# Editing an antibody against the SEA domain of transmembrane protease serine 11F

The target was the SEA domain of human transmembrane protease serine 11F. The site, recognized by an antibody Fv, spanned several strands and their neighboring loops and helices.

Target sequence: KSFYYLASFKVTNIKYKENYGIRSSREFIERSHQIERMMSRIFRHSSVGGRFIKSHVIKLSPDEQGVDILIVLIFRYPSTDSAEQIKKKIEKALYQSLKTKQLSLTINKPSFRLTPIDS

Starting antibody: VH: EVQLVESGGGLVQPGGSLRLSCAASGFTFGPKRDNWVRQAPGKGLEWVSWITSSGDFTYYADSVKGRFTISRDNAKNSLSLQMNSLRDEDTAVYYCAREYRSPDEFYKIVWGQGTTVTVSS VL: DIQMTQSPSSVSASVGDRVTITCRASQGISYLVAWYQQKPGKAPKFLIYAAFLLQSGVPSRFSGSGSGTDFTLTISSLQPEDFATYYCLQLYNYPYTFGGGTKVEIK

This is the structural model for those sequences.
Amino acid sequence: KSFYYLASFKVTNIKYKENYGIRSSREFIERSHQIERMMSRIFRHSSVGGRFIKSHVIKLSPDEQGVDILIVLIFRYPSTDSAEQIKKKIEKALYQSLKTKQLSLTINKPSFRLTPIDS
Amino acid sequence: EVQLVESGGGLVQPGGSLRLSCAASGFTFGPKRDNWVRQAPGKGLEWVSWITSSGDFTYYADSVKGRFTISRDNAKNSLSLQMNSLRDEDTAVYYCAREYRSPDEFYKIVWGQGTTVTVSS
Amino acid sequence: DIQMTQSPSSVSASVGDRVTITCRASQGISYLVAWYQQKPGKAPKFLIYAAFLLQSGVPSRFSGSGSGTDFTLTISSLQPEDFATYYCLQLYNYPYTFGGGTKVEIK
Repeated sequence: KSFYYLASFKVTNIKYKENYGIRSSREFIERSHQIERMMSRIFRHSSVGGRFIKSHVIKLSPDEQGVDILIVLIFRYPSTDSAEQIKKKIEKALYQSLKTKQLSLTINKPSFRLTPIDS
Repeated sequence: EVQLVESGGGLVQPGGSLRLSCAASGFTFGPKRDNWVRQAPGKGLEWVSWITSSGDFTYYADSVKGRFTISRDNAKNSLSLQMNSLRDEDTAVYYCAREYRSPDEFYKIVWGQGTTVTVSS
Repeated sequence: DIQMTQSPSSVSASVGDRVTITCRASQGISYLVAWYQQKPGKAPKFLIYAAFLLQSGVPSRFSGSGSGTDFTLTISSLQPEDFATYYCLQLYNYPYTFGGGTKVEIK
């Protein structure tokens, strides 16, 4: 079963650009793909790596020190598993990856939020 | 909790000018941008202008471009809207609104109580 | 610009009724709908972000659903304080745009 999560976090080493509010813009598309690749690097070689399907950036918003990211994360787990238990596994995998992996974008860890949603 | 108070509304003739102010009080966790939104009598809401908390970017609706200027004063925690070349269709209640990220939520917006601008000949 | 079409424009209801308000976007906007409540002479009050996420302090009788183009706000059991006008707002692309509103009146 596919479990969908809405997540948000701040990236502090990039600046907001006006065209991030225009989904067809080159700036939005390129930044979104970069972030989606980062999510793959975070999750595919982690404790949830066999469970991660993909991510999809929904929105890039201004923030006082960078860019606020809204993103959908999709994981595969047995239908009998709890979305809340899976959420805890995702959070643990994220925090471990942030300690151990070199990423070109700097995620502000305290800003990370995750909630299950309907597909 | 963030509280916003607008002031500066009033009666003005077409072609005139007004400056609206919005004073913010209370702690804002994770500020994103400040906004002016208006509501004409008997009509819906319209997003007029916004400015990022950094001040680096602004937006104006086409109906007000070139006539209205949004600005922030970070030292006073205040937002302003300079309105020039006013027209009858600018008559509305003007709300300031603050978008921010609260500690427990993805997104929050707080509105002021509004200030009325009436443009009439 | 993305147009948001709300229906119905008004509804007369009694305390305890289930009220459903819909909003349709002129293009796909993913989950990026917010819902606001506004009472006469008062500022709008934020209820729901991202179609589903109930804001803190908002009673659980309010719920939202939808994605893509069609979105719904539901009040499961209408209370006296819920008589107000409700608006949807798309947060997908600039300029952000509101629906025309739905007035909920006591019968």

Numbering is sequential along each chain and follows no antibody scheme. The target's strands offered hydrophobic L6, I58, L70 and V72, while its charged residues included acidic E18, E64 and D68 and basic R23, K59 and R113. All structures and outcomes here were computed, and none was tested experimentally.

Each design was built on and compared with the current lead, initially the starting antibody.

## Design 1: heavy-chain F57->V

Heavy-chain F57, in CDR-H2, lay against target Y16, K17 and E18. With valine there, predicted affinity rose, and this design became the current lead.

Valine still reached Y16 and E18, while heavy-chain P31 and K32 gained hydrogen bonds to target E64 and S61, respectively. The smaller side chain may have let neighboring CDR-H1 settle closer.

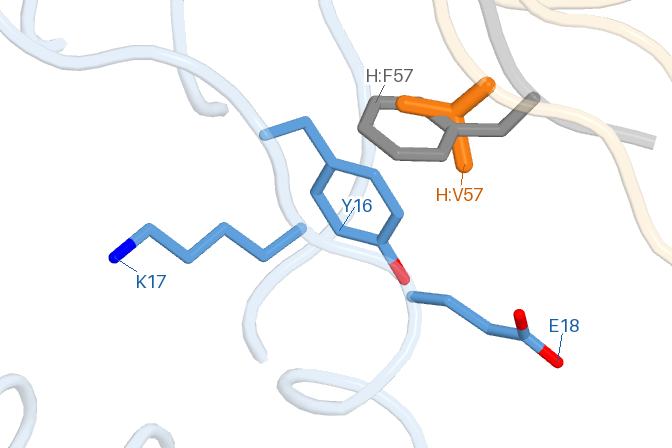
Heavy-chain F57->V beside target Y16, K17 and E18, with the old side chain gray, the new one orange and the target blue. Throughout, dashed lines are the polar contacts of just the one model drawn; a bond that most other predictions lack is treated as absent in the text.

## Design 2: heavy-chain P31->N and T52->E

Heavy-chain P31 (CDR-H1) touched target E64 and shared a backbone hydrogen bond with it, while heavy-chain T52 (CDR-H2) met target P62. The design was predicted to bind worse and was dropped.

Asparagine kept the bond but lost the packing, and glutamate still met P62. Either the lost packing or a charge beside nonpolar proline could have been responsible.

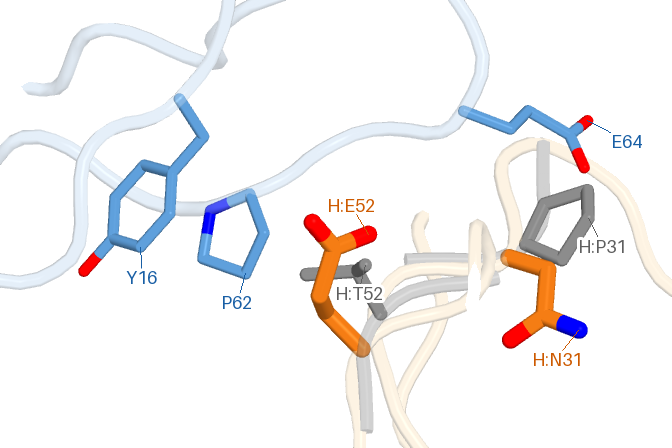
Heavy-chain P31->N and T52->E with target Y16, P62 and E64.

## Design 3: heavy-chain D104->W and light-chain Y94->L

Heavy-chain D104 (CDR-H3) only grazed target R113. Light-chain Y94 (CDR-L3) hydrogen-bonded to target Y16 and G21 and rested on G21 and I22. Predicted affinity fell sharply, so the current lead stayed.

Neither new residue held a steady contact, and the pose shifted. Leucine lacks tyrosine's ring and hydroxyl, a plausible cause, although neither edit was tested alone.

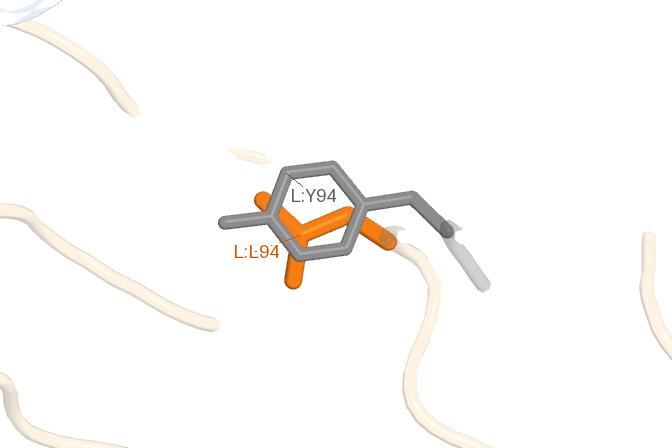
Light-chain Y94->L, with the earlier antibody laid onto the new pose.

## Design 4: heavy-chain W50->V and light-chain Y31->V

Heavy-chain W50 (CDR-H2) brushed target Y16, and light-chain Y31 (CDR-L1) covered target V72 and I117. The pair was predicted to destabilize the complex greatly and was discarded.

The heavy-chain valine made no lasting contact, and the light-chain valine only skimmed target L6, I58 and I117. Removing two large rings may have cost both packing and loop support.

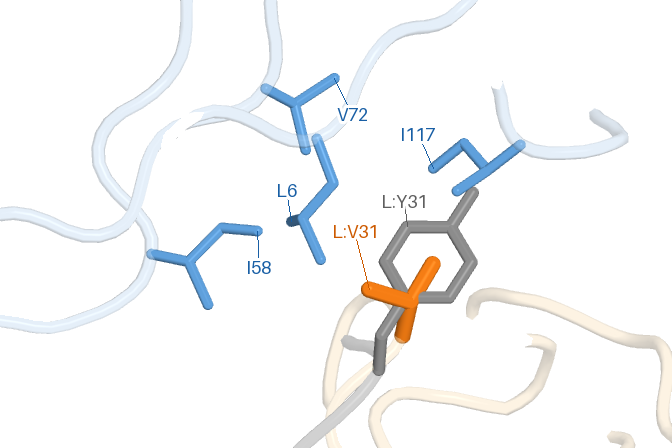
Light-chain Y31->V with target L6, I58, V72 and I117.

## Design 5: light-chain Y31->L

The same light-chain tyrosine, lying over target V72 and I117, became leucine. Predicted affinity was essentially unchanged, and the current lead stood.

Leucine made only glancing contact with target L6 and I117, so the ring seemed dispensable. This suggested that design 4 suffered from losing heavy-chain W50, from valine's particular shape, or both.

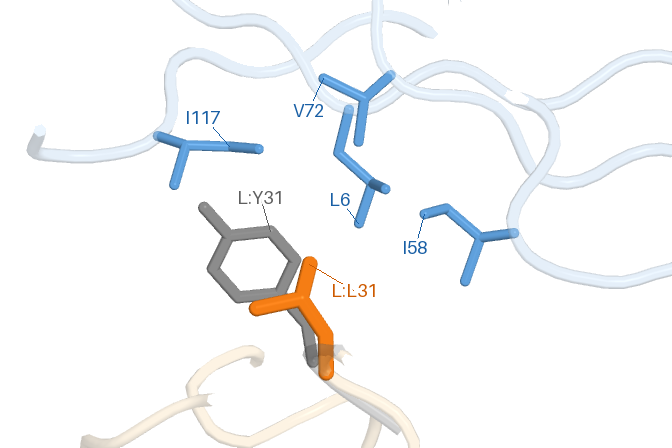
Light-chain Y31->L with target L6, I58, V72 and I117.

## Design 6: heavy-chain P31->H and F106->I

Heavy-chain P31 met target E64, while heavy-chain F106 (CDR-H3) spread across target L6, A7, S8, L70, R113 and T115. By the model, this design was less likely to bind, and it was set aside.

Histidine preserved the E64 contacts, but isoleucine reached only S8. Losing the broad aromatic face against the strands was the likelier cause.

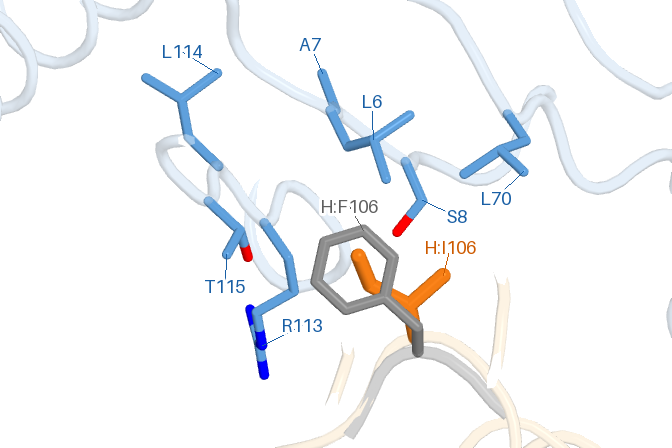
Heavy-chain F106->I with target L6, A7, S8, L70 and R113 to T115.

## Design 7: heavy-chain R101->N

Heavy-chain R101 (CDR-H3) hydrogen-bonded to target S8 and S111 and formed a salt bridge with D68, but sat near positively charged R113. Predicted affinity held about level, and the edit was not kept.

Asparagine bonded to target K10 and D63 instead. New partners and relief from repulsion may have offset the lost contacts.

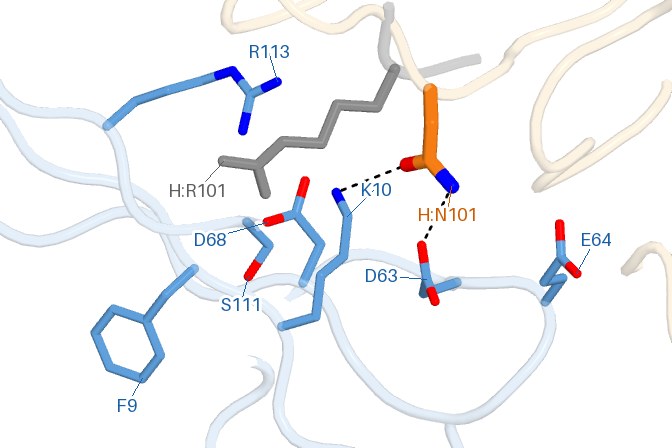
Heavy-chain R101->N with target K10, D63, D68, S111 and R113.

## Design 8: heavy-chain G30->R and Y59->N

Heavy-chain G30 (CDR-H1) and Y59 (CDR-H2) scarcely reached target E64 and E18, respectively. The design was predicted to bind about as well as the current lead, which remained.

Arginine formed salt bridges with target D63 and D68, and asparagine hydrogen-bonded to E18. Repulsion from nearby target K10, or the cost of stripping water from charges, may have cancelled these gains.

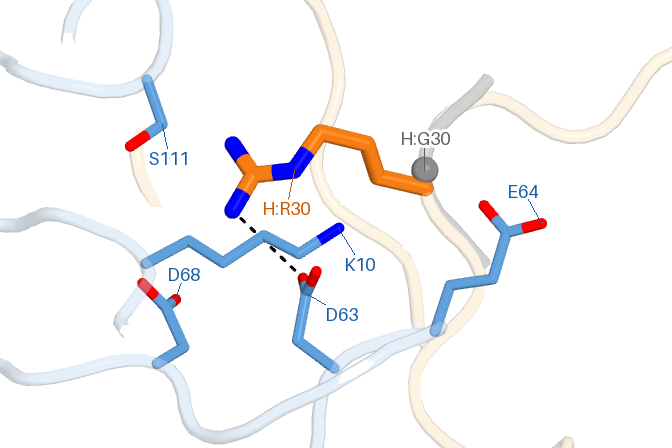
Heavy-chain G30->R with target K10, D63, E64 and D68.

## Design 9: heavy-chain R101->S and light-chain Y92->V

Heavy-chain R101 engaged target S8, D68 and S111, and light-chain Y92 (CDR-L3) leaned on target R23. Predicted affinity fell, and neither edit was retained.

Valine still touched R23, but serine merely grazed target R113. Unlike asparagine earlier, it found no replacement bonds, which may have mattered, though the lost tyrosine could also have contributed.

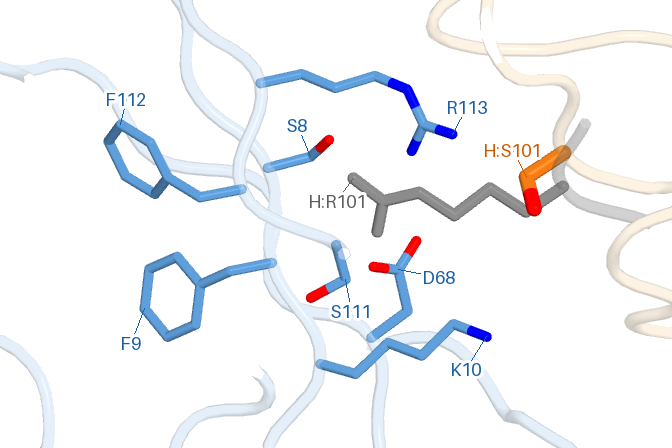
Heavy-chain R101->S with target S8, D68, S111 and R113.

## Design 10: heavy-chain K32->S and light-chain Y92->Q

Heavy-chain K32 (CDR-H1) bonded to target S61, touched P62 and formed a salt bridge with D68. Light-chain Y92 lay along target R23. This design was predicted to bind far worse and was rejected.

Glutamine stayed against R23, while serine made only a hydrogen bond to the P62 backbone. Losing lysine's reach and charge probably contributed, but was not isolated.

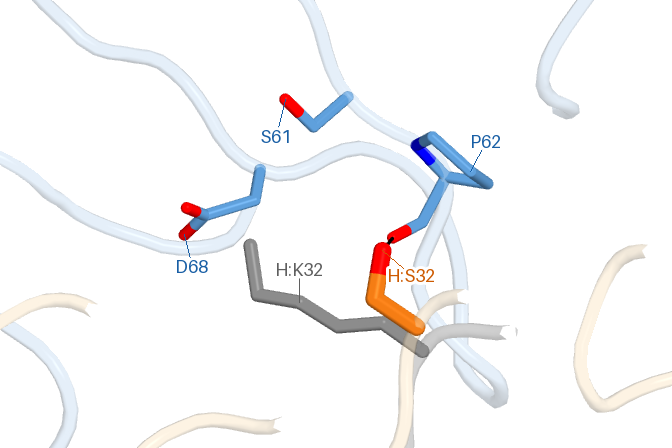
Heavy-chain K32->S with target S61, P62 and D68.

## Design 11: heavy-chain P31->I and light-chain S30->E

Heavy-chain P31 contacted target E64, and light-chain S30 (CDR-L1) hardly reached target I58. Together the edits were predicted to stabilize the complex, and this became the current lead.

Isoleucine added a backbone hydrogen bond to E64, plausibly through the amide hydrogen that proline lacks. Glutamate formed a salt bridge with target R23, bonded to H56 and pressed against H56 and I58. Either edit, or both, could have explained the gain.

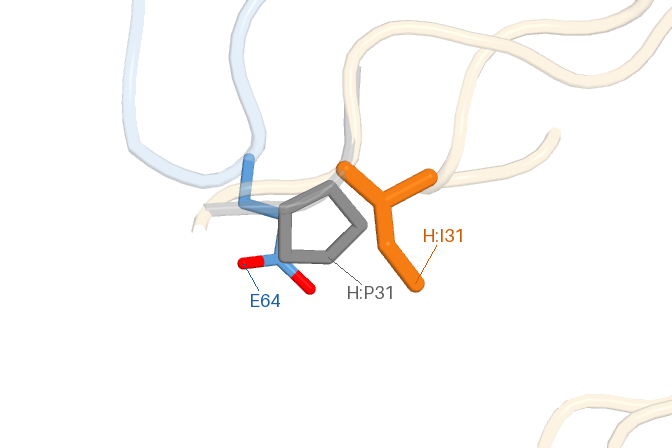
Heavy-chain P31->I beside target E64.

## Design 12: heavy-chain I31->P and R33->K

In CDR-H1, heavy-chain I31 made two hydrogen bonds to target E64, and heavy-chain R33 rested on target P62. Predicted affinity fell, leaving the current lead in place.

Lysine kept the P62 contact, while proline gave up the extra bond. That fitted a role for the backbone amide, although the lysine edit clouded the comparison.

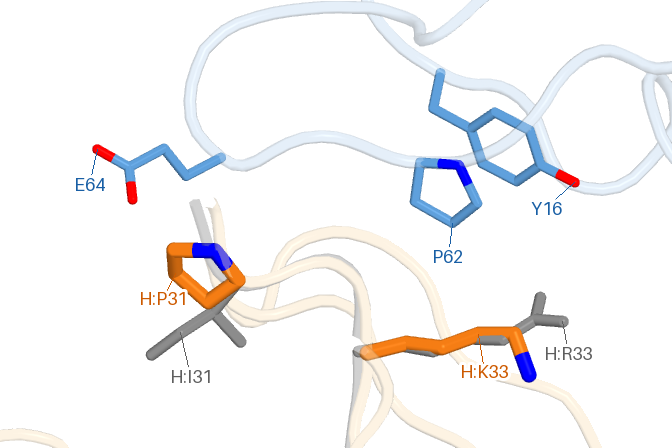
Heavy-chain I31->P and R33->K with target Y16, P62 and E64.

## Design 13: light-chain Y92->W and Y94->R

Light-chain Y92 touched target R23, while light-chain Y94 bonded to target Y16 and contacted E18, G21 and I22. The model judged this design less likely to bind, and it was dropped.

Tryptophan added contact with target I58, and arginine gained a salt bridge with E18. However, the Y16 bond vanished, as did the bridge from light-chain E30 to target R23, perhaps outweighing those gains.

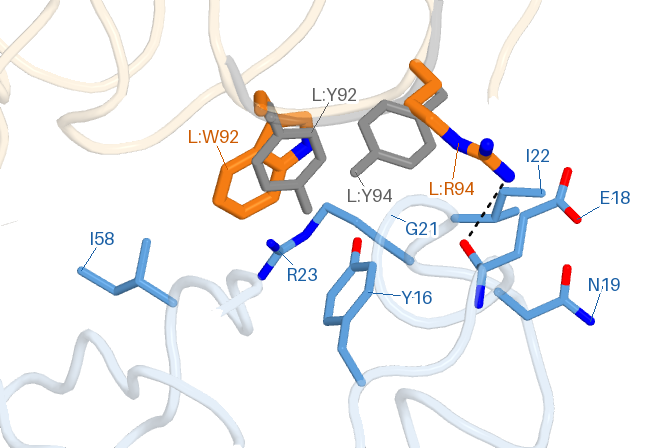
Light-chain Y92->W and Y94->R with target Y16, E18, G21, I22, R23 and I58.

## Design 14: heavy-chain R33->L and light-chain Y92->W

Heavy-chain R33 sat against target P62, and light-chain Y92 against target R23. The pair was predicted to destabilize the complex and was not adopted.

Both replacements kept those contacts, but light-chain E30 again lost its salt bridge with target R23. The recurrence suggested that bulky tryptophan disturbed this pairing.

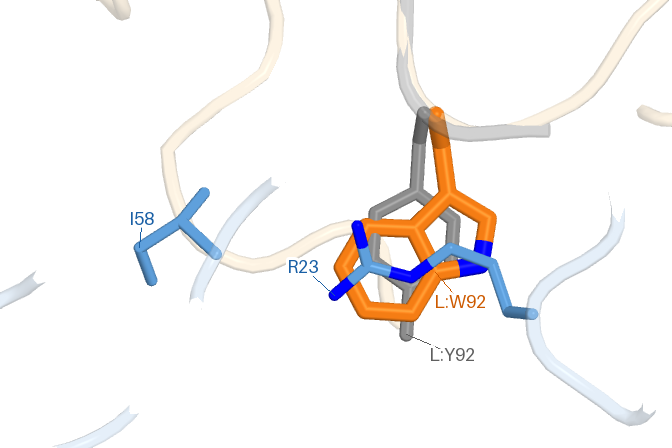
Light-chain Y92->W with target R23 and I58.

## Design 15: heavy-chain K32->L and R33->K

Heavy-chain K32 bonded to target S61 and D68, and both edited residues touched target P62. The design was predicted to bind worse, so the current lead stayed.

Both new residues met P62, and leucine also lay against target D63 and D68. A hydrocarbon side chain cannot pair with those acids, which, as in design 10, pointed to the lost charge.

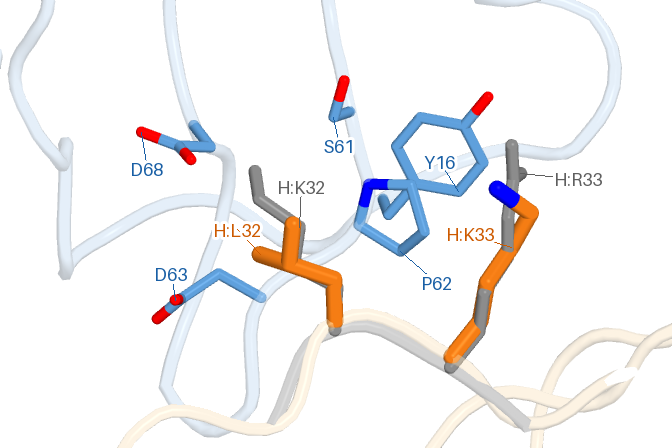
Heavy-chain K32->L and R33->K with target S61, P62, D63 and D68.

## Design 16: heavy-chain T52->L

Heavy-chain T52 contacted target P62. With leucine in its place, predicted affinity fell, and threonine was retained.

Leucine reached target Y16 as well as P62, while some packing elsewhere disappeared. The local contacts did not explain the decline, though a larger residue may have nudged the interface.

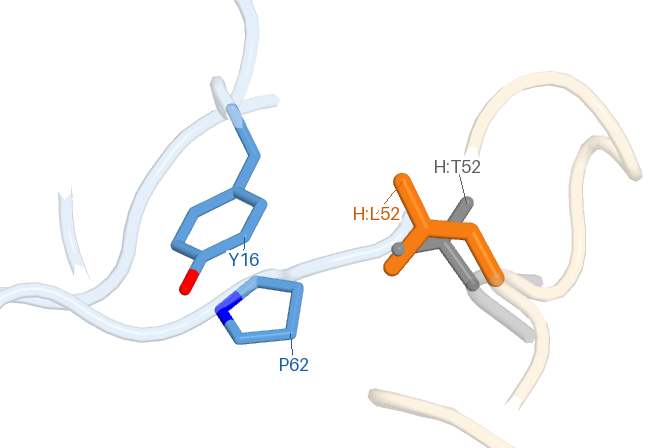
Heavy-chain T52->L with target Y16 and P62.

## Design 17: heavy-chain R101->D and F106->L

Heavy-chain R101 bonded to target S8, D68 and S111, while heavy-chain F106 covered the strands around target L6, L70 and T115. This combination was less likely to bind, by the model, and was discarded.

Aspartate paired with target K10 but approached acidic D63, and leucine touched only target L6 and R113. Repulsion and reduced packing were both plausible causes.

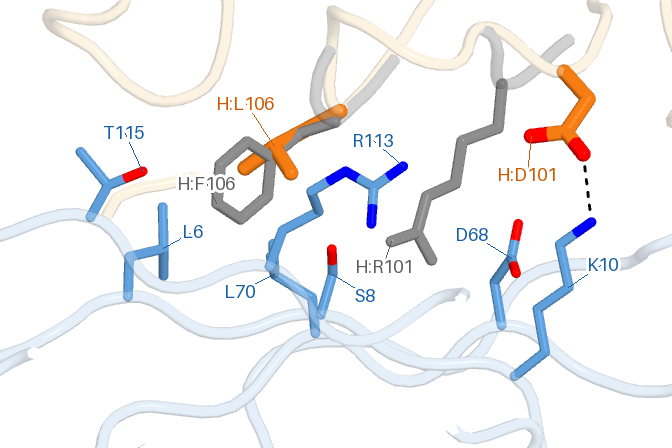
Heavy-chain R101->D and F106->L with target L6, S8, K10, D68, L70 and R113.

## Design 18: heavy-chain D104->Y and light-chain L91->D

Heavy-chain D104 brushed target R113, and light-chain L91 (CDR-L3) bonded to target K59 through its backbone. Predicted affinity rose slightly, making this the current lead.

Tyrosine remained peripheral, whereas aspartate kept the backbone bond and added a salt bridge with K59. That pairing was the likelier explanation, though the edits were not separated.

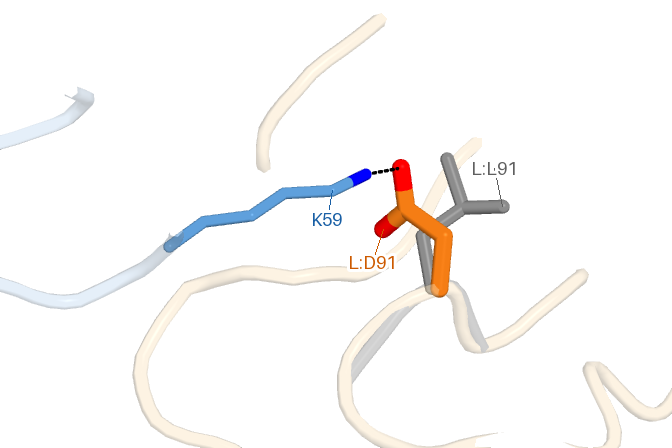
Light-chain L91->D beside target K59.

## Design 19: heavy-chain S102->P and light-chain E30->D

Heavy-chain S102 (CDR-H3) skimmed target R113, and light-chain E30 engaged target R23, H56 and I58. Predicted affinity hardly moved, and the current lead was kept.

Proline likewise only grazed R113, and aspartate preserved all three of glutamate's contacts. Negative charge seemed to matter more there than side-chain length.

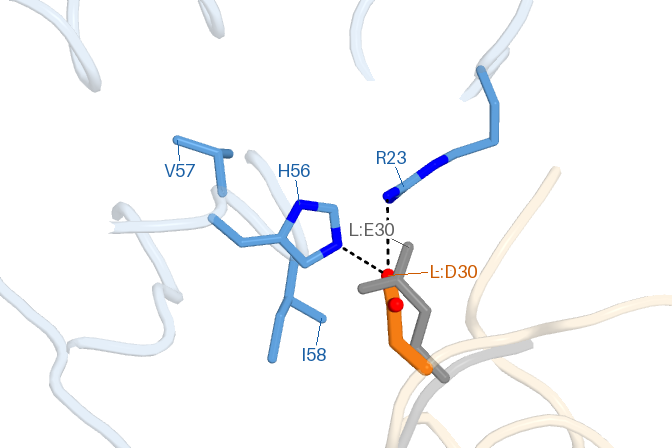
Light-chain E30->D with target R23, H56, V57 and I58.

## The final antibody

Design 18 was the best overall, carrying heavy-chain P31->I, F57->V and D104->Y with light-chain S30->E and L91->D. It was predicted to bind far better than the starting antibody, and its interface was modelled with confidence.

Final antibody: VH: EVQLVESGGGLVQPGGSLRLSCAASGFTFGIKRDNWVRQAPGKGLEWVSWITSSGDVTYYADSVKGRFTISRDNAKNSLSLQMNSLRDEDTAVYYCAREYRSPYEFYKIVWGQGTTVTVSS VL: DIQMTQSPSSVSASVGDRVTITCRASQGIEYLVAWYQQKPGKAPKFLIYAAFLLQSGVPSRFSGSGSGTDFTLTISSLQPEDFATYYCLQDYNYPYTFGGGTKVEIK

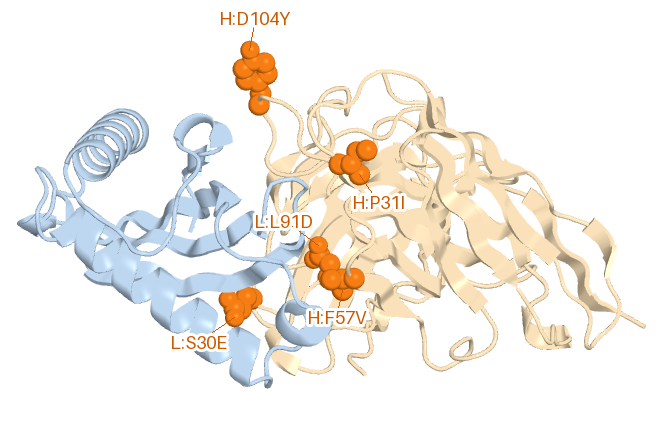
The final complex, with the target pale blue, the antibody pale orange and the changed side chains as orange spheres.

## What this target wants from a binder

The predictions favored aromatic rings at heavy-chain F106, over the target's strands, and light-chain Y94, beside target Y16. They also favored complementary charges: heavy-chain K32 facing target D68, an acid at light-chain position 30 facing target R23 and, more tentatively, light-chain D91 facing target K59. Heavy-chain I31 offered an extra backbone bond to target E64. These readings came from paired edits, and only valine at heavy-chain position 57 improved the prediction alone.

Heavy-chain R101 tolerated asparagine, and light-chain Y31 tolerated leucine. The predictions disfavored enlarging heavy-chain T52, along with every design that replaced heavy-chain K32, R33, W50 or F106, or light-chain Y92 or Y94. On the whole, they favored adding contacts while leaving these residues and their pairings undisturbed.